Engineer: The target is an Hpt domain-containing protein from Tropicimonas isoalkanivorans, and the binder is a 78-residue minibinder. Here are the two starting sequences.

Target: MTVSAILSLKYSDSIGLDADVLEALYDQLGPFSADTIVSGAVEELAVRLSDIAPLYRAGRMTDLARLAQSMVAISTQIGLRTLARVAEDVCHCATAEDGTALAATLCRLERIGDRSLTAIWDLQDITV
Starting binder: SDEEDEELVESAKEAFKRLVDSIDFENFSRAEKEEQLESIANEVIDGLKLEFPDNGSISKRALYDAIESVEDAKLELI

Predicted complex (target, then binder):
């Protein structure tokens, strides 16, 4: 992944990519190892996004909060700032008694998650 | 009941306002702010549909009133 490709993603305000985090990964680990970590994080985020609706429908709020907590960590690792913040909001809403805010925030999480993963996948296609 | 229906409408409006208040609009253009408000309204509306599917305990009238209250709250800020 090139610096130019990272900067192109930065102009997409919808995902809030922290280019410094991603650049640090590539500088410290080299492009092959960093690509492996980014790909793994994207896969783990995709799995978690697919699990949101089943957990919500099952009323499993503790599991939903734990899932959101893991998404905060994974998103932060690869510089997906907006996704990390929305996942943090889900954690807070899942422990509150505000079902309408939780439902709205879950919809935001799905939307921002889809956008973030699409942007990273597109970036990886450019560097292959 | 009517009391439950009114509670849903107020809850939907309050969720919209809370989500708007969580956003720092300091560096947004007018067009970006309007786009974000539309997005937030749609998120609250989609959340209501997730919370109250077609065969739930809430009447269709209450759901439509709650949706309308979110749209009205959005328009007050645009």
């Amino acid at each position: 992944m090139t610096v130019s490709a990272i900067l192109s993603l930065k102009y997409s305000d919808s995902i809030g990519l922290d280019a410094d985090v991603l650049e640090a990964l590539y500088d410290q680990l080299g492009p092959f190892s960093a690509d492996t970590i980014v790909s793994g994080a994207v896969e783990e985020l995709a799995v978690r996004l697919s699990d949101i609706a089943p957990l919500y429908r099952a009323g499993r709020m503790t599991d939903l909060a734990r899932l959101a907590q893991s998404m905060v960590a994974i998103s932060t690792q690869i510089g997906l700032r907006t996704l990390a913040r929305v996942a943090e909001d889900v954690c807070h809403c899942a422990t509150a008694e505000d079902g309408t805010a939780l439902a709205a925030t879950l919809c935001r999480l799905e939307r921002i998650g889809d956008r973030s993963l699409t942007a990273i996948w597109d970036l990886q296609d450019i560097t292959v | 009941s009517d009391e439950e229906d009114e509670e849903l409408v107020e809850s939907a409006k309050e969720a919209f306002k809370r989500l708007v208040d969580s956003i720092d609009f300091e560096n947004f253009s007018r067009a970006e702010k309007e786009e974000q408000l539309e997005s937030i309204a749609n998120e609250v509306i989609d959340g209501l549909k997730l919370e109250f599917p077609d065969n739930g305990s809430i009447s269709k009238r209450a759901l439509y009133d709650a949706i309308e209250s979110v749209e009205d709250a959005k328009l007050e800020l645009i």

How does the starting design sit?

Analyst: Two binder helices do most of the work. On helix 1, S11 hydrogen-bonds to target T100, A15 rests against the same threonine, and R18 forms a salt bridge with target D98, which lies in a loop. On helix 2, E43 forms salt bridges with target R108 and R111, V44 sits against target A104, D46 against target C107, and L50 against target Y56, while E51 hydrogen-bonds to target T100. The target's side of this is almost entirely helical. Structures and binding effects alike are computed, by scoring interfaces that a model generated; nothing here is measured.

Engineer: The first variant is I23Y, in the loop after binder helix 1. What does an aromatic ring with a hydroxyl do in place of isoleucine?

Analyst: It comes out far behind in the prediction, so the incumbent stays. I23 only grazes target R108, and with Y23 the model no longer settles on a binding arrangement it trusts. The larger side chain may not fit at this edge, though without a reliable pose that is only an inference.

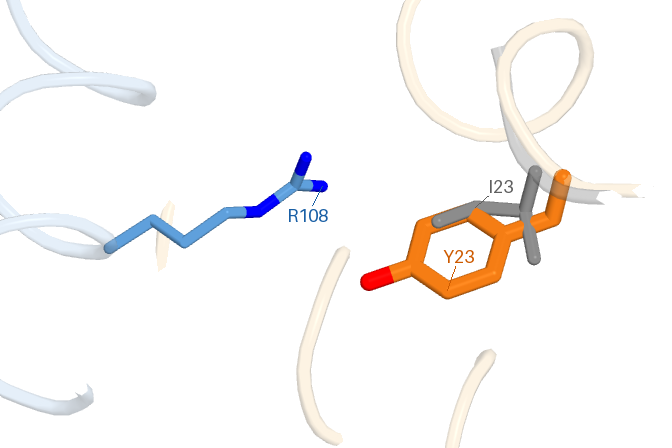
Close-up of I23Y near target R108, with the old side chain gray, the new one orange and the target residue blue, the variant being laid onto the earlier design's pose. In every panel, a dashed line is a polar contact in that particular model; the text goes by what most predictions agree on, which may be fewer bonds.

Engineer: Next is I40Y, the same exchange but near the start of helix 2.

Analyst: I40Y is strongly disfavored by the calculation, and I40 is kept. The isoleucine makes only light contact with target R108, and the tyrosine variant gives no dependable pose. Added size and a polar hydroxyl may both be unwelcome here, but the model cannot say which matters.

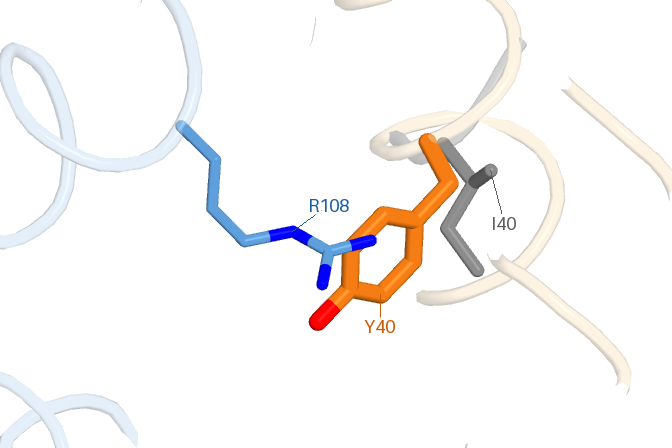
Close-up of I40Y near target R108, the variant laid onto the earlier design's pose.

Engineer: L63M moves to helix 3 and trades one flexible apolar side chain for another.

Analyst: This one is predicted to be neutral, and the incumbent is unchanged. Neither L63 nor M63 has a lasting contact with the target. A similar side chain away from the interface would be expected to matter little.

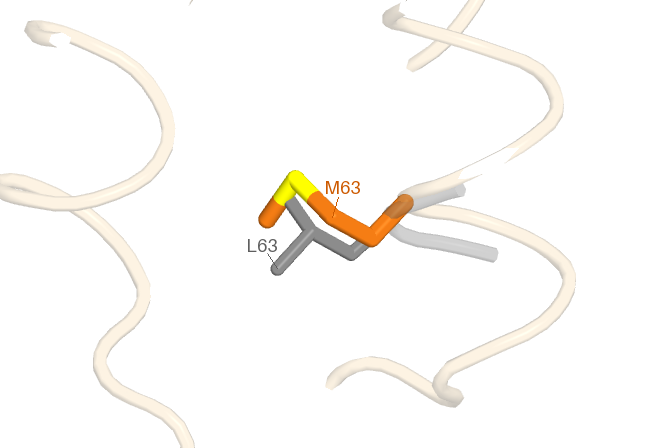
Close-up of L63M, with no target residue close enough to be drawn.

Engineer: Now a pair on helix 2, E43T + L48G. One substitution removes a negative charge, the other a whole side chain.

Analyst: Together they are predicted to impair binding severely, and neither is adopted. E43 lies against target R108 and forms salt bridges with target R108 and R111; L48 merely brushes target T100. The pair leaves no credible pose. Losing the acid opposite two arginines is a plausible cause, but the trial does not separate it from the loss of the leucine.

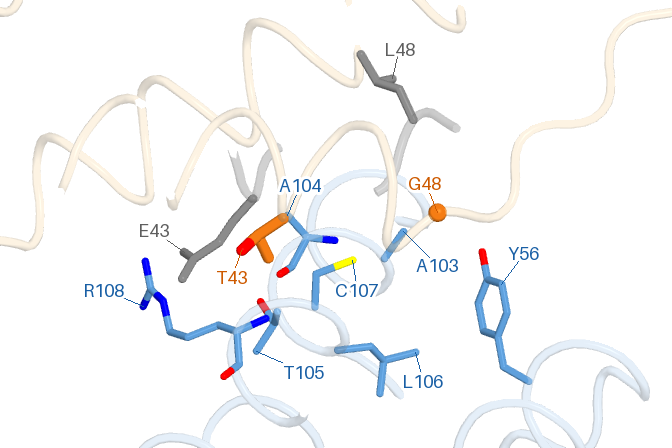
Close-up of E43T and L48G among target residues Y56, A103, A104, T105, L106, C107 and R108, the variant laid onto the earlier design's pose.

Engineer: E43D goes back to the same position alone. The charge stays and the side chain is shorter.

Analyst: It comes out far ahead in the prediction, so D43 joins the incumbent. E43 paired with both target arginines; D43 keeps the salt bridge with target R111, still lies against target R108, and adds contact with target C107. Binder S11 also now rests against target T100. The shorter acid may simply fit more closely, though these modest changes don't fully account for so large a predicted gain.

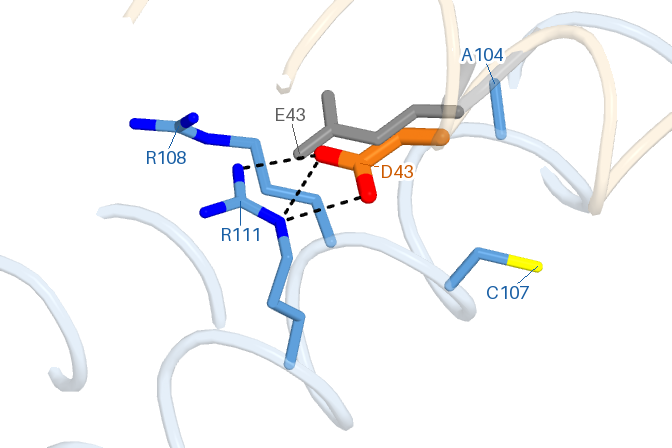
Close-up of E43D near target residues A104, C107, R108 and R111.

Engineer: And D43G, which takes away both the charge and the side chain?

Analyst: The calculation disfavors it heavily, and D43 stays. The aspartate's salt bridge with target R111 and its contacts with target C107 and R108 have nothing to replace them, and the model finds no convincing pose. The likely reason is that glycine cannot offer these arginines a negative charge.

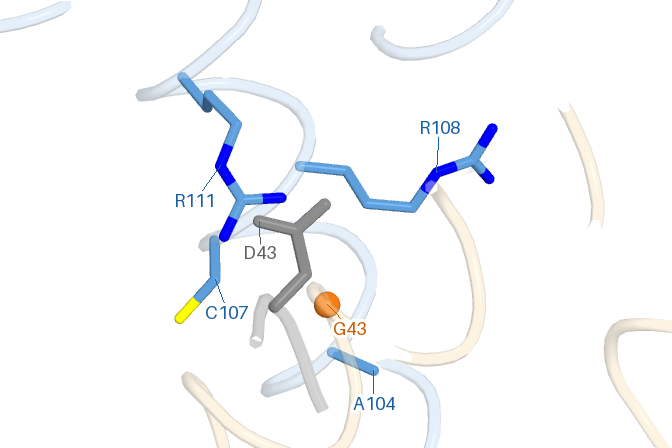
Close-up of D43G near target residues A104, C107, R108 and R111.

Engineer: The next variant joins E35D, at the beginning of helix 2, with L50A, near its end.

Analyst: The pair is predicted to be highly deleterious, so the incumbent keeps E35 and L50. E35 has no lasting target contact, whereas L50 lies against target Y56. No trustworthy pose remains with both changed. Trimming the leucine would be expected to cost apolar contact with that tyrosine, but the pairing prevents a firm assignment.

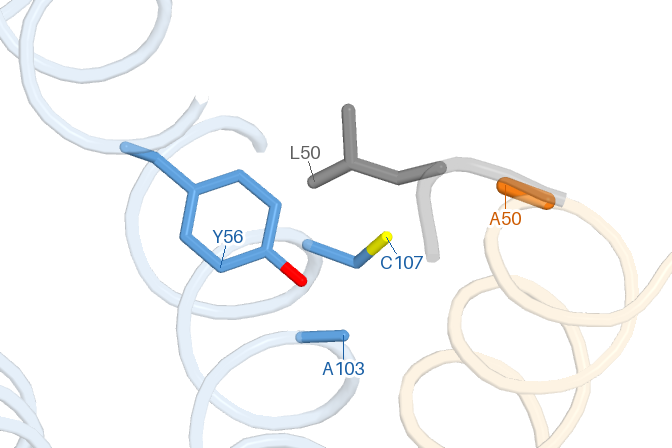
Close-up of L50A near target residues Y56, A103 and C107.

Engineer: L8G + D46T changes both helices: a leucine on helix 1 becomes glycine, and an aspartate on helix 2 becomes threonine.

Analyst: Predicted binding drops sharply, and both changes are left out. L8 lightly touches target T100, and D46 sits against target C107. The combined variant has no reliable pose. Glycine also tends to loosen helices, and threonine gives up D46's negative charge; either could contribute.

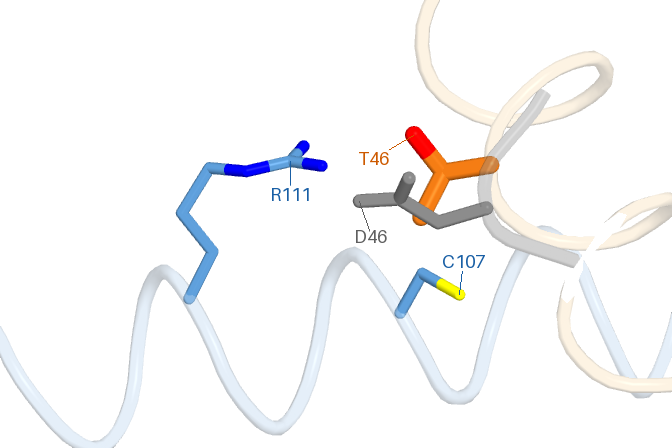
Close-up of D46T near target residues C107 and R111.

Engineer: V44A is next, a trim of an apolar side chain in the middle of helix 2.

Analyst: V44A is predicted to improve binding, a plain gain, and A44 is carried forward. The valine's contact with target A104 shrinks to a light touch. Elsewhere, binder L19 reaches target T105, S39 hydrogen-bonds to target R111, and D43 gains a salt bridge with target R108. A smaller residue may let the surrounding side chains settle better, since the gains lie away from position 44 itself.

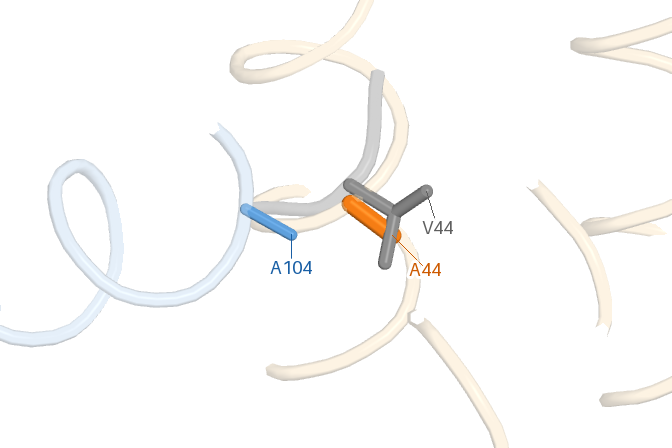
Close-up of V44A near target A104.

Engineer: On helix 1, R18N replaces a long, positively charged side chain with a shorter, neutral one.

Analyst: The prediction calls it neutral, and R18 remains. In the incumbent's pose, R18 touches target C93, D98 and A101 only lightly, without the salt bridge to D98 seen at the start. N18 has no lasting contact at all. So little seems to be at stake here that the charge can apparently go.

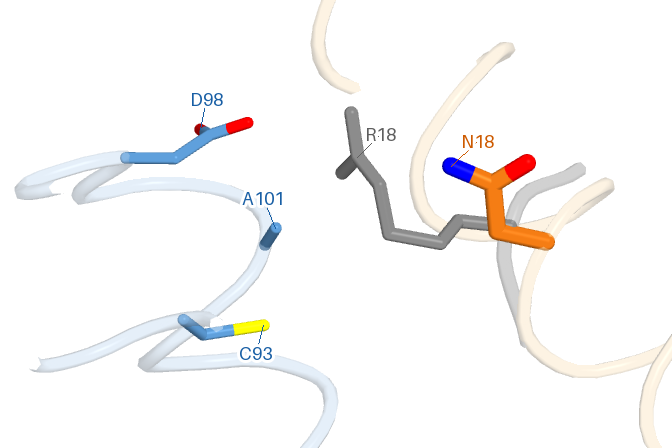
Close-up of R18N near target residues C93, D98 and A101.

Engineer: N42Y puts a large aromatic side chain on helix 2, right beside D43.

Analyst: It falls far behind in the prediction, and N42 is kept. The asparagine makes slight contact with target R111; the tyrosine variant yields no pose worth trusting. Its bulk may disturb the neighboring contacts, though the model shows no specific clash to point to.

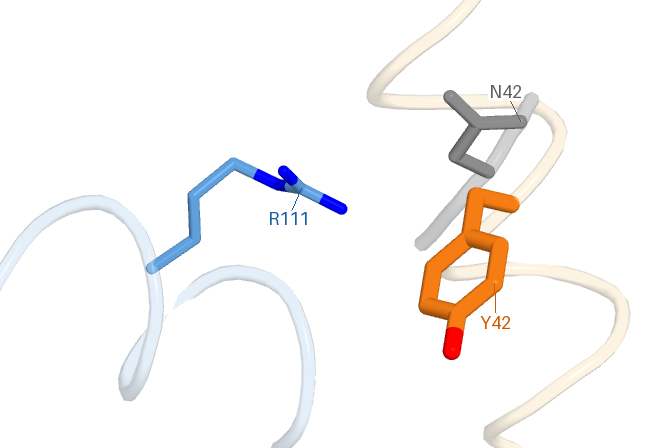
Close-up of N42Y near target R111, the variant laid onto the earlier design's pose.

Engineer: L8A + E51Y is another two-helix variant. It shortens a leucine on helix 1 and swaps an acid for an aromatic residue at the end of helix 2.

Analyst: The pair is favored by the calculation by a plain margin, and both substitutions enter the incumbent. L8 barely met target T100, while A8 rests against it. E51 hydrogen-bonded to and lay against target T100; Y51 instead packs among target Y56, R57, A103 and L106, hydrogen-bonds to target E110, and makes a backbone hydrogen bond to target Y56. The whole pose shifts: binder S11 now hydrogen-bonds to target D98, A15 moves from target T100 to A101, and L19 gives up target A104 for V86. An aromatic side chain that can also hydrogen-bond suits this mixed surface, but the credit belongs to the pair.

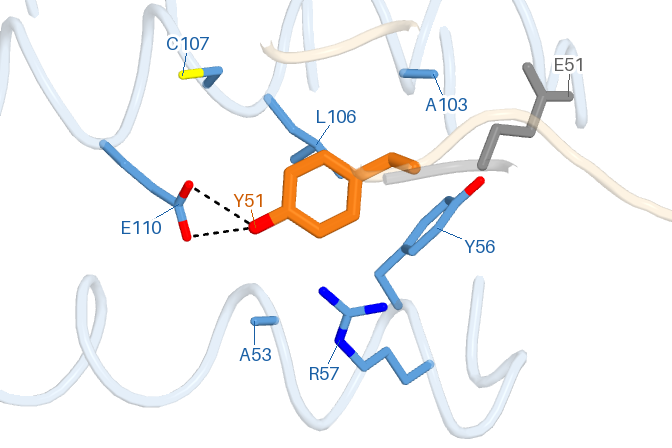
Close-up of E51Y near target residues A53, Y56, R57, A103, L106, C107 and E110.

Engineer: S39L, at the start of helix 2, exchanges a small polar side chain for a larger apolar one.

Analyst: It is predicted to be neutral, so S39 stays. The serine's hydrogen bond to target R108 disappears, and L39 finds no steady contact of its own. That bond may add little, since target R108 still has D43 close by.

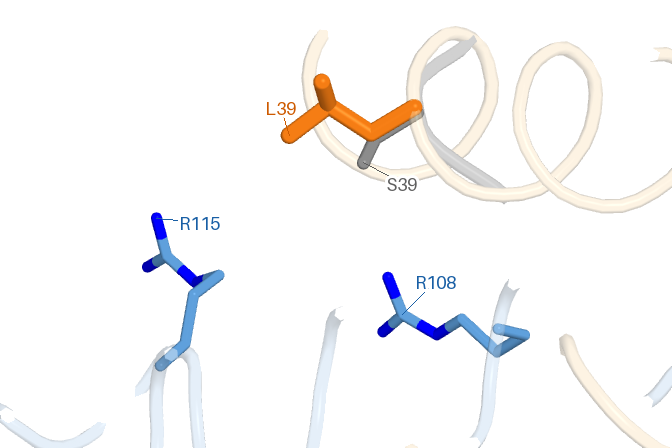
Close-up of S39L near target residues R108 and R115.

Engineer: G47I, further along helix 2, puts a branched side chain where there was none.

Analyst: The calculation disfavors it by a wide margin, and the glycine is retained. G47 lies close to target A103 and C107, touching both lightly. With isoleucine there, the model loses confidence in the pose. Crowding is the simplest explanation, as the helices seem to meet closely at this point.

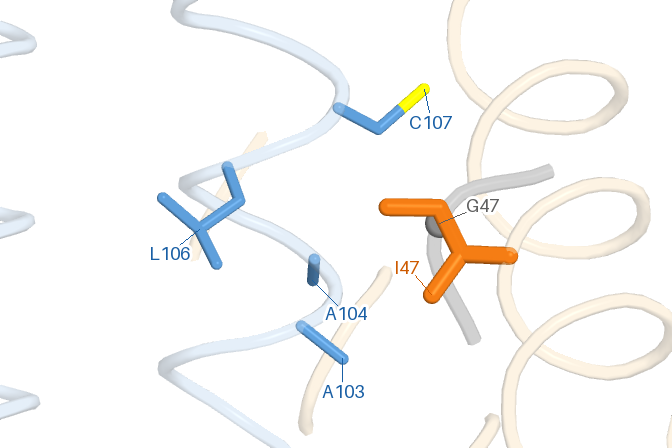
Close-up of G47I near target residues A103, A104, L106 and C107.

Engineer: What about S22A, at the end of helix 1, which removes only a hydroxyl?

Analyst: No real change is predicted, and the incumbent holds. S22 makes a hydrogen bond to target T82 through its backbone, not its side chain. A22 lacks that bond in its pose but lightly touches target T82, R85 and V86. Binder R18 gains contact with target D89, while S39 loses its hydrogen bond to target R108. The two residues are similar in size, and these small exchanges may roughly cancel.

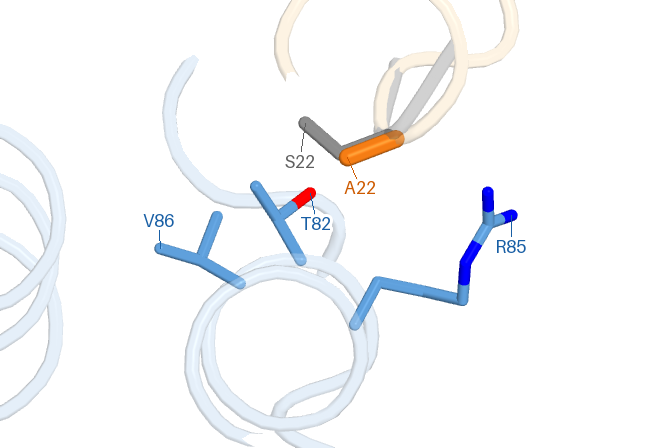
Close-up of S22A near target residues T82, R85 and V86.

Engineer: A15W, in the middle of helix 1, goes from a very small side chain to the largest one.

Analyst: It is predicted to impair binding greatly, and A15 is kept. W15 actually gains partners: it holds the contact with target A101, adds target A104 and T105, and hydrogen-bonds to T105. But binder L19 loses target V86 and T105, and S39 loses its hydrogen bond to target R108. The bulky ring probably displaces its neighbors, so more contact at one residue need not help the whole.

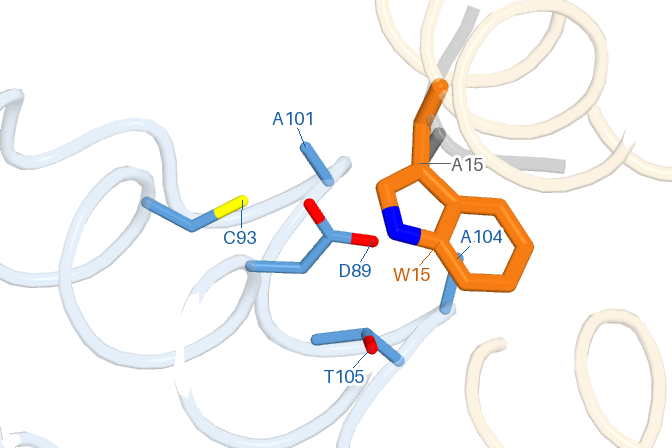
Close-up of A15W near target residues D89, C93, A101, A104 and T105.

Engineer: L48V + L50K pairs a slight trim on helix 2 with a new positive charge two residues on.

Analyst: The pair comes out plainly behind in the prediction, and neither is adopted. V48 keeps the leucine's contact with target A104. L50 only grazes target R57, while K50 forms a salt bridge with target E110. On contacts alone this looks like a gain, so they do not explain the result, nor can the two changes be told apart.

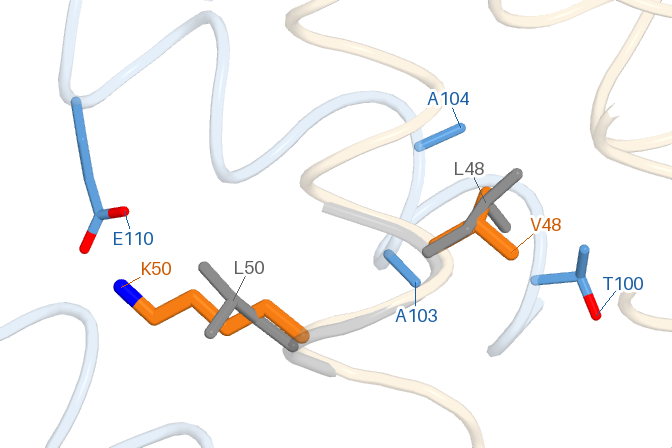
Close-up of L48V and L50K near target residues T100, A103, A104 and E110.

Engineer: Which design ends up as the overall best?

Analyst: The one carrying L8A, E43D, V44A and E51Y. It is predicted to bind far better than the starting design, and its modelled interface is a confident one.

Final binder: SDEEDEEAVESAKEAFKRLVDSIDFENFSRAEKEEQLESIANDAIDGLKLYFPDNGSISKRALYDAIESVEDAKLELI

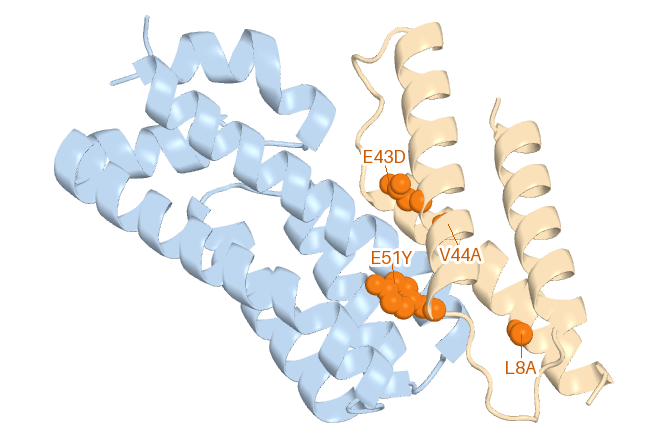
The whole final complex, with the target pale blue, the binder pale orange and the side chains that differ from the start shown as orange spheres.

Engineer: What does this target want from a binder, then?

Analyst: Above all, the predictions favor a negative charge facing target R108 and R111. Position 43 is the clearest case: aspartate beats glutamate, and glycine fails. D46 also forms a salt bridge with target R111 in the final pose, so an acid looks sensible there, though its replacement was tested only alongside L8G.

Where the helices meet closely, small residues do best. Alanine is favored over valine at 44 and over tryptophan at 15, and glycine over isoleucine at 47. Between them, apolar side chains fill the gaps: L19 lies against target V86, T105 and R108, and L48 against target A104.

At the end of helix 2, an aromatic residue that can also hydrogen-bond looks well suited to the patch around target Y56, R57, A103, L106 and E110. Y51 plays that part, with the reservation that it arrived together with L8A.

The predictions advise against tyrosine at 23, 40 and 42, and against bulk at 15 and 47. Changes at L50 also deserve caution, since both variants that included one fell behind, each with a second substitution. Positions 18, 22, 39 and 63 tolerated the single changes tried, which makes them reasonable places to adjust other properties. And a new contact is not proof of a better binder: W15 and K50 both gained partners in variants that the calculation disfavored.